The site on this DUF3225 domain-containing protein from Paracoccaceae posed a mixed chemical problem. Its loops offered charged side chains and backbone groups that need polar partners once buried, while neighbouring aromatic and aliphatic patches called for nonpolar packing.

Target sequence: MDGFDADAVAAEIGAAFEAYERALGANDIEALAGFFWDDPRSTRLGPEGGFYGHAQITAFRRARDVSDTARELFETRIVALTPDLGTATTEYRRLASGRRGAQSQVWMRRPEGWRIVSAHVSLQP

Starting antibody Fv: VH: EVKLDETGGGLVQPGRPMKLSCVASGFDFLFIYINWVRQSPEKGLEWVAQIATNFESSETYYSDSVKGRFTISRDDSKSSVYLQMNNLRAEDMGIYYCTSTYGNNIYWGQGTLVTVSA VL: DVVMTQTPLSLPVSLGDQASISCRSSQSLQIYPGIYALHWYLQKPGQSPKLLIYKGSNRLSGVPDRFSGSGSGTDFTLKISRVEAEDLGVYFCSQSYKIPYTFGGGTKLEIK

Backbone model:
């Protein structure tokens, strides 16, 4: 049963998603790590393998080469599933190399704000 | 301490090969790209080649001026990147640097001089 | 390719002067509003280039606050509010927006 304003929740997740994309473009490491849920259950999967827990995700952000991480987005979709949970999915193209990929993120409303609890990034060969 | 060290430069005759090495220390080498950039009085700074991480299939990119003649490669077990330069020309002469991004800095090695002279 | 045009080629100054160096790109370097794939380096004689400003206006940690970067789109400026002897050398802009990465021709900051 619909008991919440899905458009309003999707707009909130969309704003958090855009803030994440800005932090990625700037390579604002503290902001990037801060968008992830500070909990051992957080996950980020990608071409590099899996990072499990906020500490591993933060270490990855510090170590990652950013010479080809700036990207343009296509087919971005924000879906509110509950008042406190939703998804952001997108396709992307890296600006420098032209390589394409996709990303899925699960966002949860936490007392500290919207946080990514799980993410998966792919990069086409 | 994060640093990049180039070796292998020297004097070479046109048409001959040369191999440069770049050793990275203090990086998390598996997660970084390496670029080669060269510098000459005539052309200034020129990007030459880049190699991505093994997680990204060690994808390589080259400037048009060196495609087909130069090959960049990496050996993750030695924290090293190589630039094989074949059929060297006078216009390839210069100081060759390896570079990499770590955090928000872009680190450069000290450079190694390549002289191409008949 | 993105062409980077840097002016002036030579900038004679007295110590304590303000200096201003221009870099223009043949296309926009905007990654995101306010964020540009444009970087500034200083190369002193006998040394490799050292990064000063990244992504348009961000001062690298340890770089004195007399250095500032500004601009947007295709037009970028590096300013030095009060030139000191350690600031002398050749300044380069560079773009990392797309491969092939390209550099400006350099600006030699030197004593009058």
């Amino acid at each position: 049963m619909d008991g919440f304003d899905a458009d309003a929740v999707a707009a909130e997740i969309g704003a958090a998603f855009e803030a994440y994309e800005r932090a990625l473009g700037a390579n604002d490491i503290e902001a990037l790590a801060g968008f992830f849920w500070d909990d051992p259950r957080s996950t980020r999967l990608g071409p590099e393998g899996g990072f499990y827990g906020h500490a591993q995700i933060t270490a990855f952000r510090r170590a990652r080469d950013v010479s080809d991480t700036a990207r343009e987005l296509f087919e971005t979709r924000i879906v509110a599933l509950t008042p406190d949970l939703g998804t952001a999915t997108t396709e992307y193209r890296r600006l420098a190399s032209g390589r394409r990929g996709a990303q899925s993120q699960v966002w949860m409303r936490r007392p500290e704000g919207w946080r990514i609890v799980s993410a998966h990034v792919s990069l086409q060969p | 301490e994060v640093k990049l060290d180039e070796t292998g430069g020297g004097l070479v005759q046109p048409g001959r090969p040369m191999k440069l090495s770049c050793v990275a220390s203090g990086f998390d080498f598996l997660f970084i790209y390496i670029n080669w950039v060269r510098q000459s009085p005539e052309k200034g700074l020129e990007w030459v080649a880049q190699i991505a991480t093994n997680f990204e299939s060690s994808e390589t990119y080259y400037s048009d001026s060196v495609k087909g003649r130069f090959t960049i490669s990496r050996d993750d077990s030695k924290s090293s990147v190589y630039l094989q330069m074949n059929n060297l020309r006078a216009e390839d002469m210069g100081i060759y640097y390896c570079t990499s991004t770590y955090g928000n800095n872009i680190y450069w090695g000290q450079g190694t001089l390549v002289t191409v002279s008949a | 390719d993105v062409v980077m045009t840097q002016t002036p080629l030579s900038l004679p100054v007295s110590l304590g002067d303000q200096a201003s160096i221009s870099c223009r790109s043949s296309q926009s370097l905007q990654i995101y509003p306010g964020i540009y794939a444009l970087h500034w380096y200083l190369q002193k004689p006998g040394q490799s280039p050292k990064l000063l400003i990244y992504k348009g206006s961000n001062r690298l940690s340890g770089v004195p606050d007399r250095f500032s970067g500004s601009g947007s789109g295709t037009d970028f400026t590096l300013k030095i509010s009060r030139v000191e002897a350690e600031d002398l050398g050749v300044y380069f802009c560079s773009q990392s927006y797309k491969i092939p990465y390209t550099f400006g021709g350099g600006t030699k900051l030197e004593i009058k």

All structures and outcomes here were computed, and none came from an assay. Residues were numbered sequentially along each chain, without an antibody numbering scheme. Each variant was compared with the parent sequence, the best design up to that point, and only improvements were carried forward.

## Variant 1

Heavy-chain F55K/N104M with light-chain Y54I was predicted to impair binding severely. Heavy-chain F55 had rested against target P47 and E48, heavy-chain N104 had hydrogen-bonded to target N27, and light-chain Y54 had grazed target A26. No reliable complex emerged, so the cause remained open.

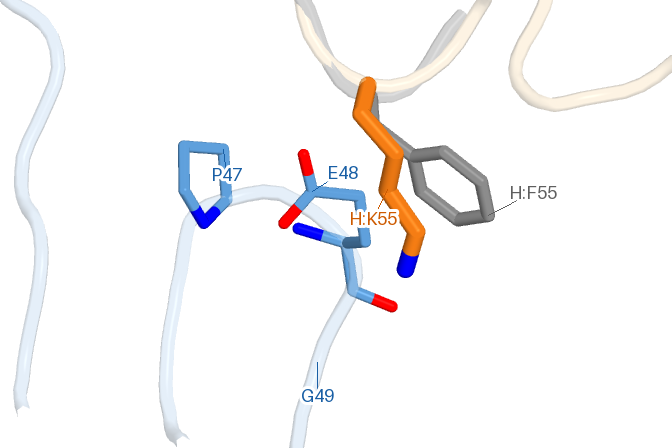
Heavy-chain F55K overlaid on the parent pose, with the old side chain gray, the new one orange, and target P47, E48 and G49 blue. Here and below, any dashes link polar atoms that lie close in one sampled model; the description keeps to bonds found in a majority of the models.

## Variant 2

As far as predicted binding went, heavy-chain I32T/Y102D with light-chain K98Y was strongly detrimental. All three original residues had only brushed the target, and the variant could not be placed reliably, so the contacts offered no explanation.

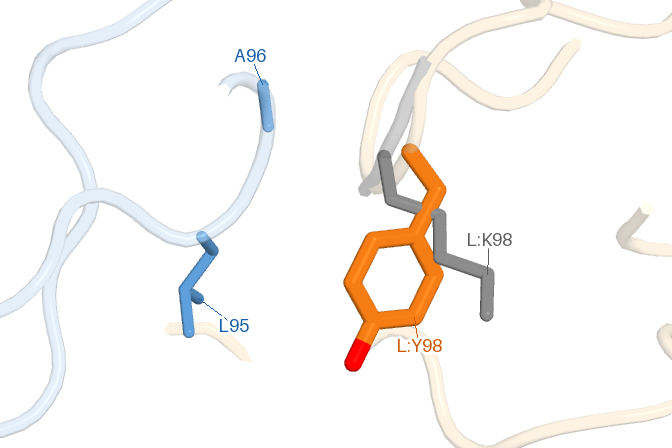
Light-chain K98Y overlaid on the parent pose beside target L95 and A96.

## Variant 3

For modelled binding, heavy-chain Y33H/F55G with light-chain Y97R was beneficial, and all three changes entered the parent sequence. Heavy-chain H33 kept the backbone hydrogen bond and packing with target D65 but gave up tyrosine's contacts with target D68 and R94. Heavy-chain G55 merely grazed target P47, while light-chain R97 still lay against target L95, without the earlier backbone bond to target A96.

Elsewhere, heavy-chain E56 gained a salt bridge to target R99, heavy-chain E59 packed against that arginine, and heavy-chain S100 hydrogen-bonded to target D65. The smaller heavy-chain residues may have let their neighbours settle closer.

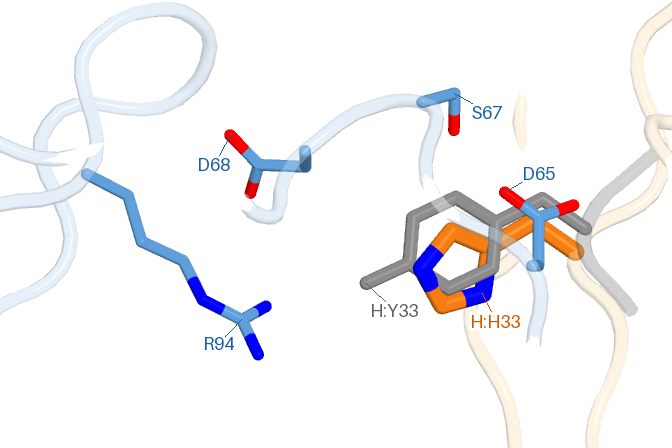
Heavy-chain Y33H beside target D65, S67, D68 and R94.

## Variant 4

What heavy-chain N104I with light-chain S96D produced was much weaker predicted binding, with no dependable pose. Isoleucine lacks the amide through which heavy-chain N104 had bonded to both backbone and side chain of target N27. The light-chain aspartate may also have put an unpaired charge near target S67 and A96.

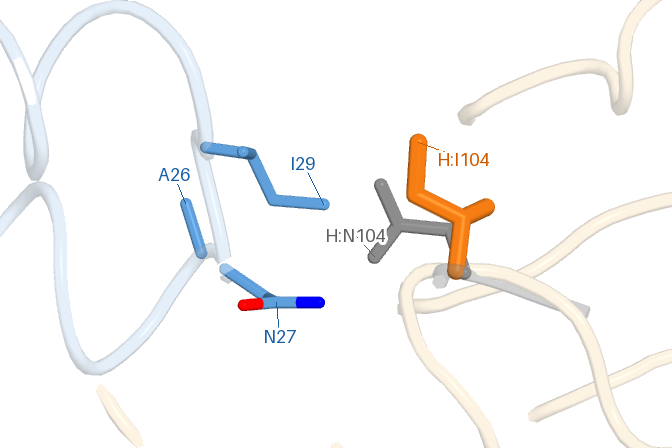
Heavy-chain N104I overlaid on the parent pose beside target A26, N27 and I29.

## Variant 5

Heavy-chain F31N/S57Q with light-chain I31F was expected to impair binding greatly. Heavy-chain F31 had nestled among target E48, F51, F60 and A63, a largely nonpolar patch that asparagine probably suited poorly. Light-chain I31 had covered target G25, A70 and L95. The new contacts were too uncertain to read.

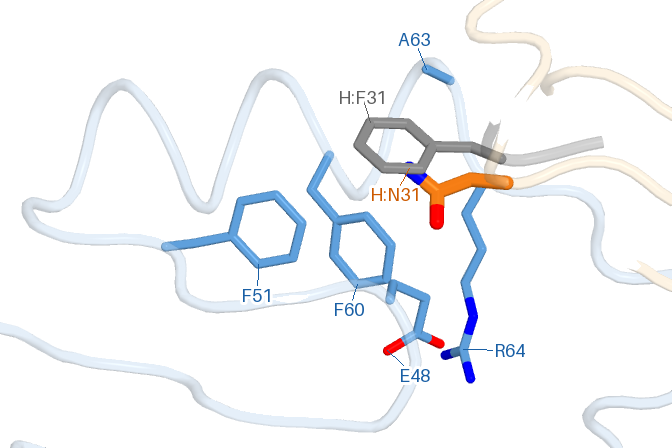
Heavy-chain F31N overlaid on the parent pose beside target E48, F51, F60 and A63.

## Variant 6

As far as computed binding went, heavy-chain Y102Q with light-chain Y32H was beneficial, and both changes were kept. Light-chain H32 traded a hydrogen bond to target E18 for packing against target E21, while staying on target R22. Heavy-chain Q102 left target A63 and only skimmed target R62. The compact imidazole may have suited that charged helix, but the contacts did not clearly explain the gain.

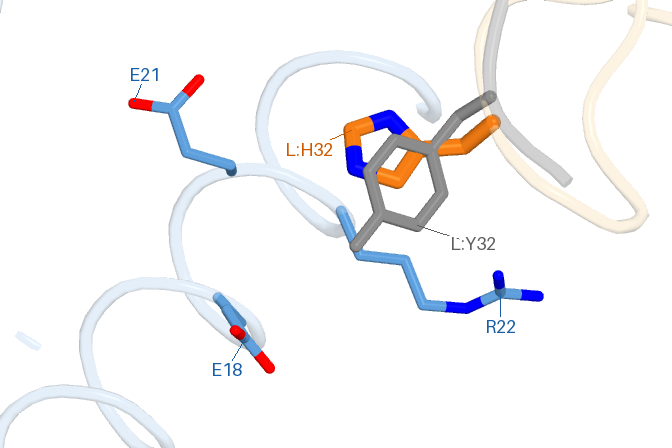
Light-chain Y32H beside target E18, E21 and R22.

## Variant 7

For predicted binding, light-chain Y54K/K98Q/I99V was detrimental. Light-chain V99 held on to target A96 but, one carbon shorter than isoleucine, lost target S97. The other two positions kept little or no contact. The lost packing may have mattered, despite new heavy-chain contacts with target A63, R64 and D65.

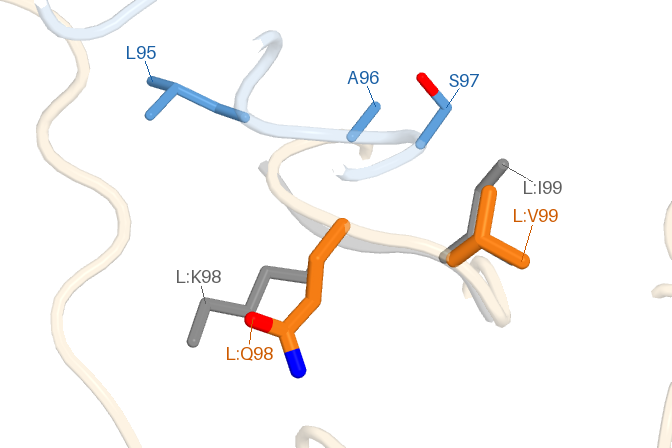
Light-chain K98Q/I99V beside target L95, A96 and S97.

## Variant 8

What heavy-chain G55V/E56D/N104R produced was far weaker modelled binding. Heavy-chain V55 added packing against target P47 and E48, and heavy-chain D56 preserved glutamate's contacts, including the salt bridge to target R94. Heavy-chain R104 still bonded to the backbone of target N27 but no longer to its side chain, a plausible source of the loss.

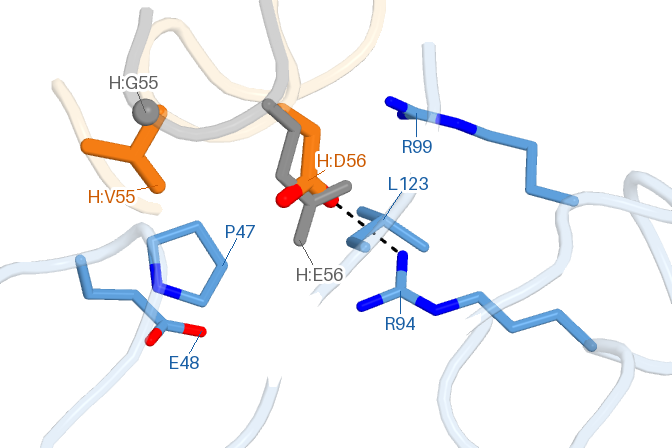
Heavy-chain G55V/E56D beside target P47, E48, R94, R99 and L123.

## Variant 9

Heavy-chain E59H with light-chain Y101N sharply impaired predicted binding and left the pose unresolved. Heavy-chain E59 had lain against target R99, so histidine may have removed a helpful negative charge. Asparagine also removed the light-chain ring bordering target S67 and A96.

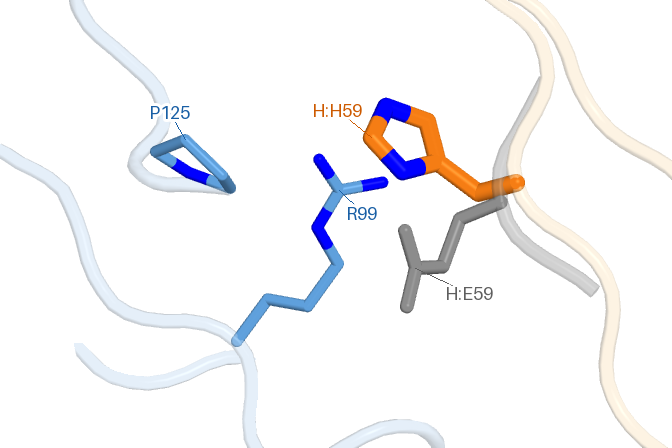
Heavy-chain E59H overlaid on the parent pose beside target R99 and P125.

## Variant 10

As far as expected binding went, heavy-chain S57G/S58A with light-chain Y101F was beneficial, and this became the parent sequence. Light-chain F101 packed against target A96, which tyrosine had only brushed, perhaps because a ring without a hydroxyl better suited that methyl group. Neither new heavy-chain residue touched the target steadily. However, heavy-chain Q50 gained a hydrogen bond to target S67, and heavy-chain F31 and S100 recovered contacts with target F60 and D65, respectively, that had lapsed in variant 6.

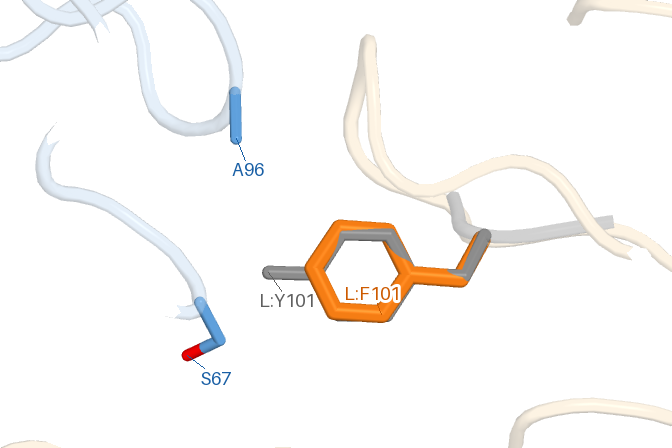
Light-chain Y101F beside target S67 and A96.

## Variant 11

For computed binding, heavy-chain I32V/S100G/T101P was detrimental. Heavy-chain S100 and T101 had both hydrogen-bonded to target D65, and the threonine also to the backbone of target V66. These bonds vanished, probably accounting for the decline: glycine has no hydroxyl, and proline has neither hydroxyl nor backbone NH. Heavy-chain position 32 remained marginal.

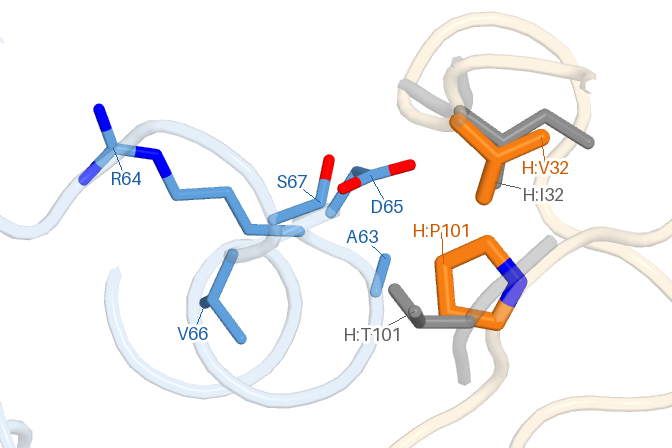
Heavy-chain I32V/T101P beside target A63 through S67.

## Variant 12

What heavy-chain F31M/A52G with light-chain I31D produced was weaker predicted binding. Heavy-chain M31 retained phenylalanine's contacts, and heavy-chain G52 lost a faint touch on target R99. Light-chain D31 lost target G25 and set a charge against nonpolar target A70 and L95, likely a poor match. Heavy-chain hydrogen bonds to target D65 also thinned.

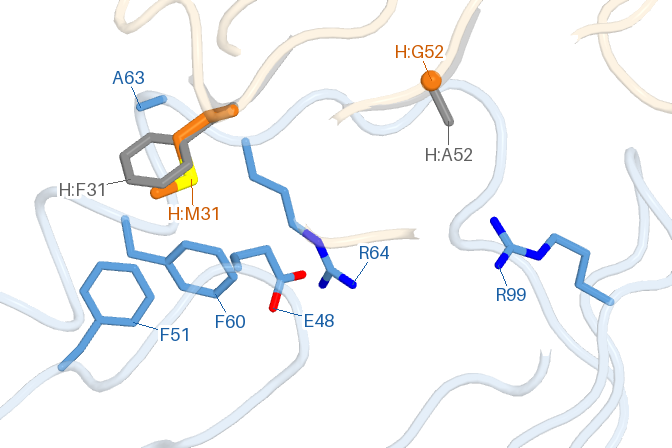
Heavy-chain F31M/A52G beside target E48, F51, F60, A63 and R99.

## Variant 13

Heavy-chain I32Y/T101I/N104F was predicted to weaken binding greatly. Heavy-chain I101 and F104 still touched the target but lost the hydrogen bonds to target D65, V66 and N27. Heavy-chain Y32 gained a bond to the backbone of target A63, while heavy-chain F31 lost most of its packing. Added bulk apparently could not replace polar pairing.

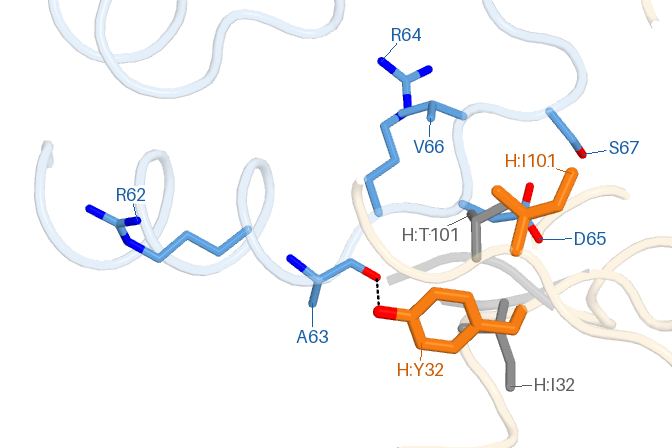
Heavy-chain I32Y/T101I beside target R62 through S67.

## Variant 14

As far as modelled binding went, heavy-chain S100V with light-chain P33I/I35R was highly detrimental. Heavy-chain positions 100 and 101 both lost their hydrogen bonds to target D65. Light-chain I33 dropped proline's backbone bond to target R22, and light-chain R35 kept target A26 but lost target R22 and G25. Losses on both chains probably added up.

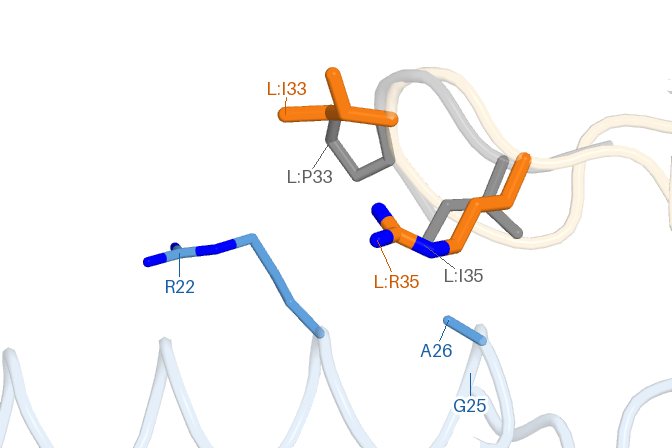
Light-chain P33I/I35R beside target R22, G25 and A26.

## Variant 15

For expected binding, heavy-chain G55I/N104M with light-chain I35F was very detrimental. The heavy-chain amide facing target N27 was again removed, and phenylalanine may have crowded target R22, G25 and A26, where light-chain I35 had fitted. No trustworthy pose emerged to check either idea.

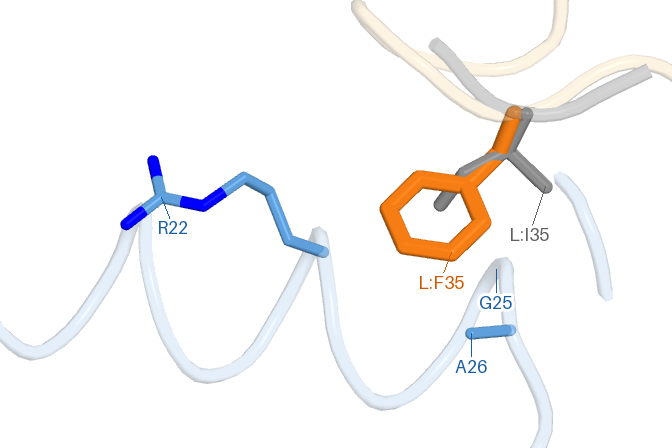
Light-chain I35F overlaid on the parent pose beside target R22, G25 and A26.

## Variant 16

What heavy-chain F31V with light-chain K55P/R97K produced was much weaker computed binding. Heavy-chain V31 reached target F60 and A63 but no longer target E48 or F51. Light-chain P55 lost lysine's bond to the backbone of target G25 and its packing against target A26. Light-chain K97 preserved arginine's contacts, making the other changes likelier causes.

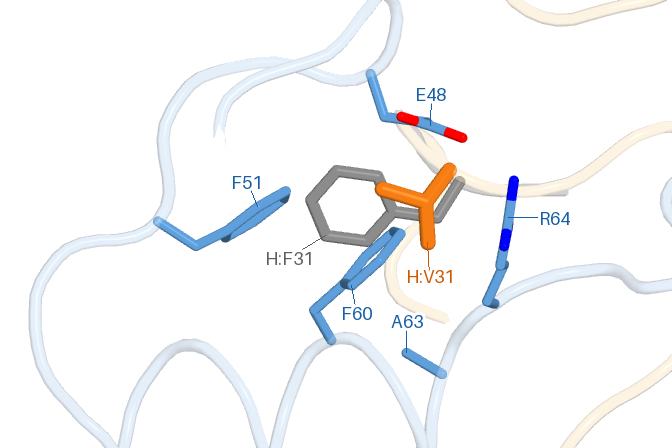
Heavy-chain F31V beside target E48, F51, F60 and A63.

## What the predictions favored

Variant 10 was the best design, with far better predicted binding than the start. It carried heavy-chain Y33H/F55G/S57G/S58A/Y102Q and light-chain Y32H/Y97R/Y101F.

Final sequence: VH: EVKLDETGGGLVQPGRPMKLSCVASGFDFLFIHINWVRQSPEKGLEWVAQIATNGEGAETYYSDSVKGRFTISRDDSKSSVYLQMNNLRAEDMGIYYCTSTQGNNIYWGQGTLVTVSA VL: DVVMTQTPLSLPVSLGDQASISCRSSQSLQIHPGIYALHWYLQKPGQSPKLLIYKGSNRLSGVPDRFSGSGSGTDFTLKISRVEAEDLGVYFCSQSRKIPFTFGGGTKLEIK

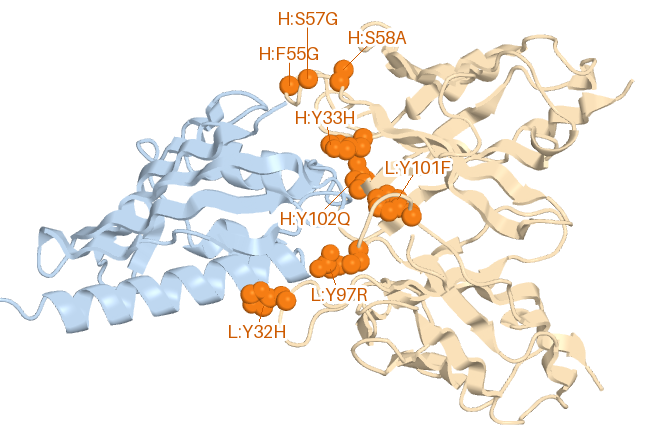
The final complex, with the target pale blue, the binder pale orange and side chains differing from the start as orange spheres.

Because changes always came in groups, preferences at single positions remained inferences. On the heavy chain, the predictions favored a large nonpolar residue at 31 against target F51 and F60, small hydroxyl residues at 100 and 101 for target D65, asparagine at 104 for target N27, and acidic residues at 56 and 59 near target R94 and R99.

On the light chain, they favored isoleucines at 31, 35 and 99 and phenylalanine at 101, covering the surfaces around target G25 and A96, with lysine at 55 reaching the backbone of target G25. Every predicted improvement included trimming or replacing a tyrosine. The predictions argued against stripping hydrogen-bond partners from target N27 or D65, shrinking heavy-chain F31, or putting charges at light-chain 31 and 35.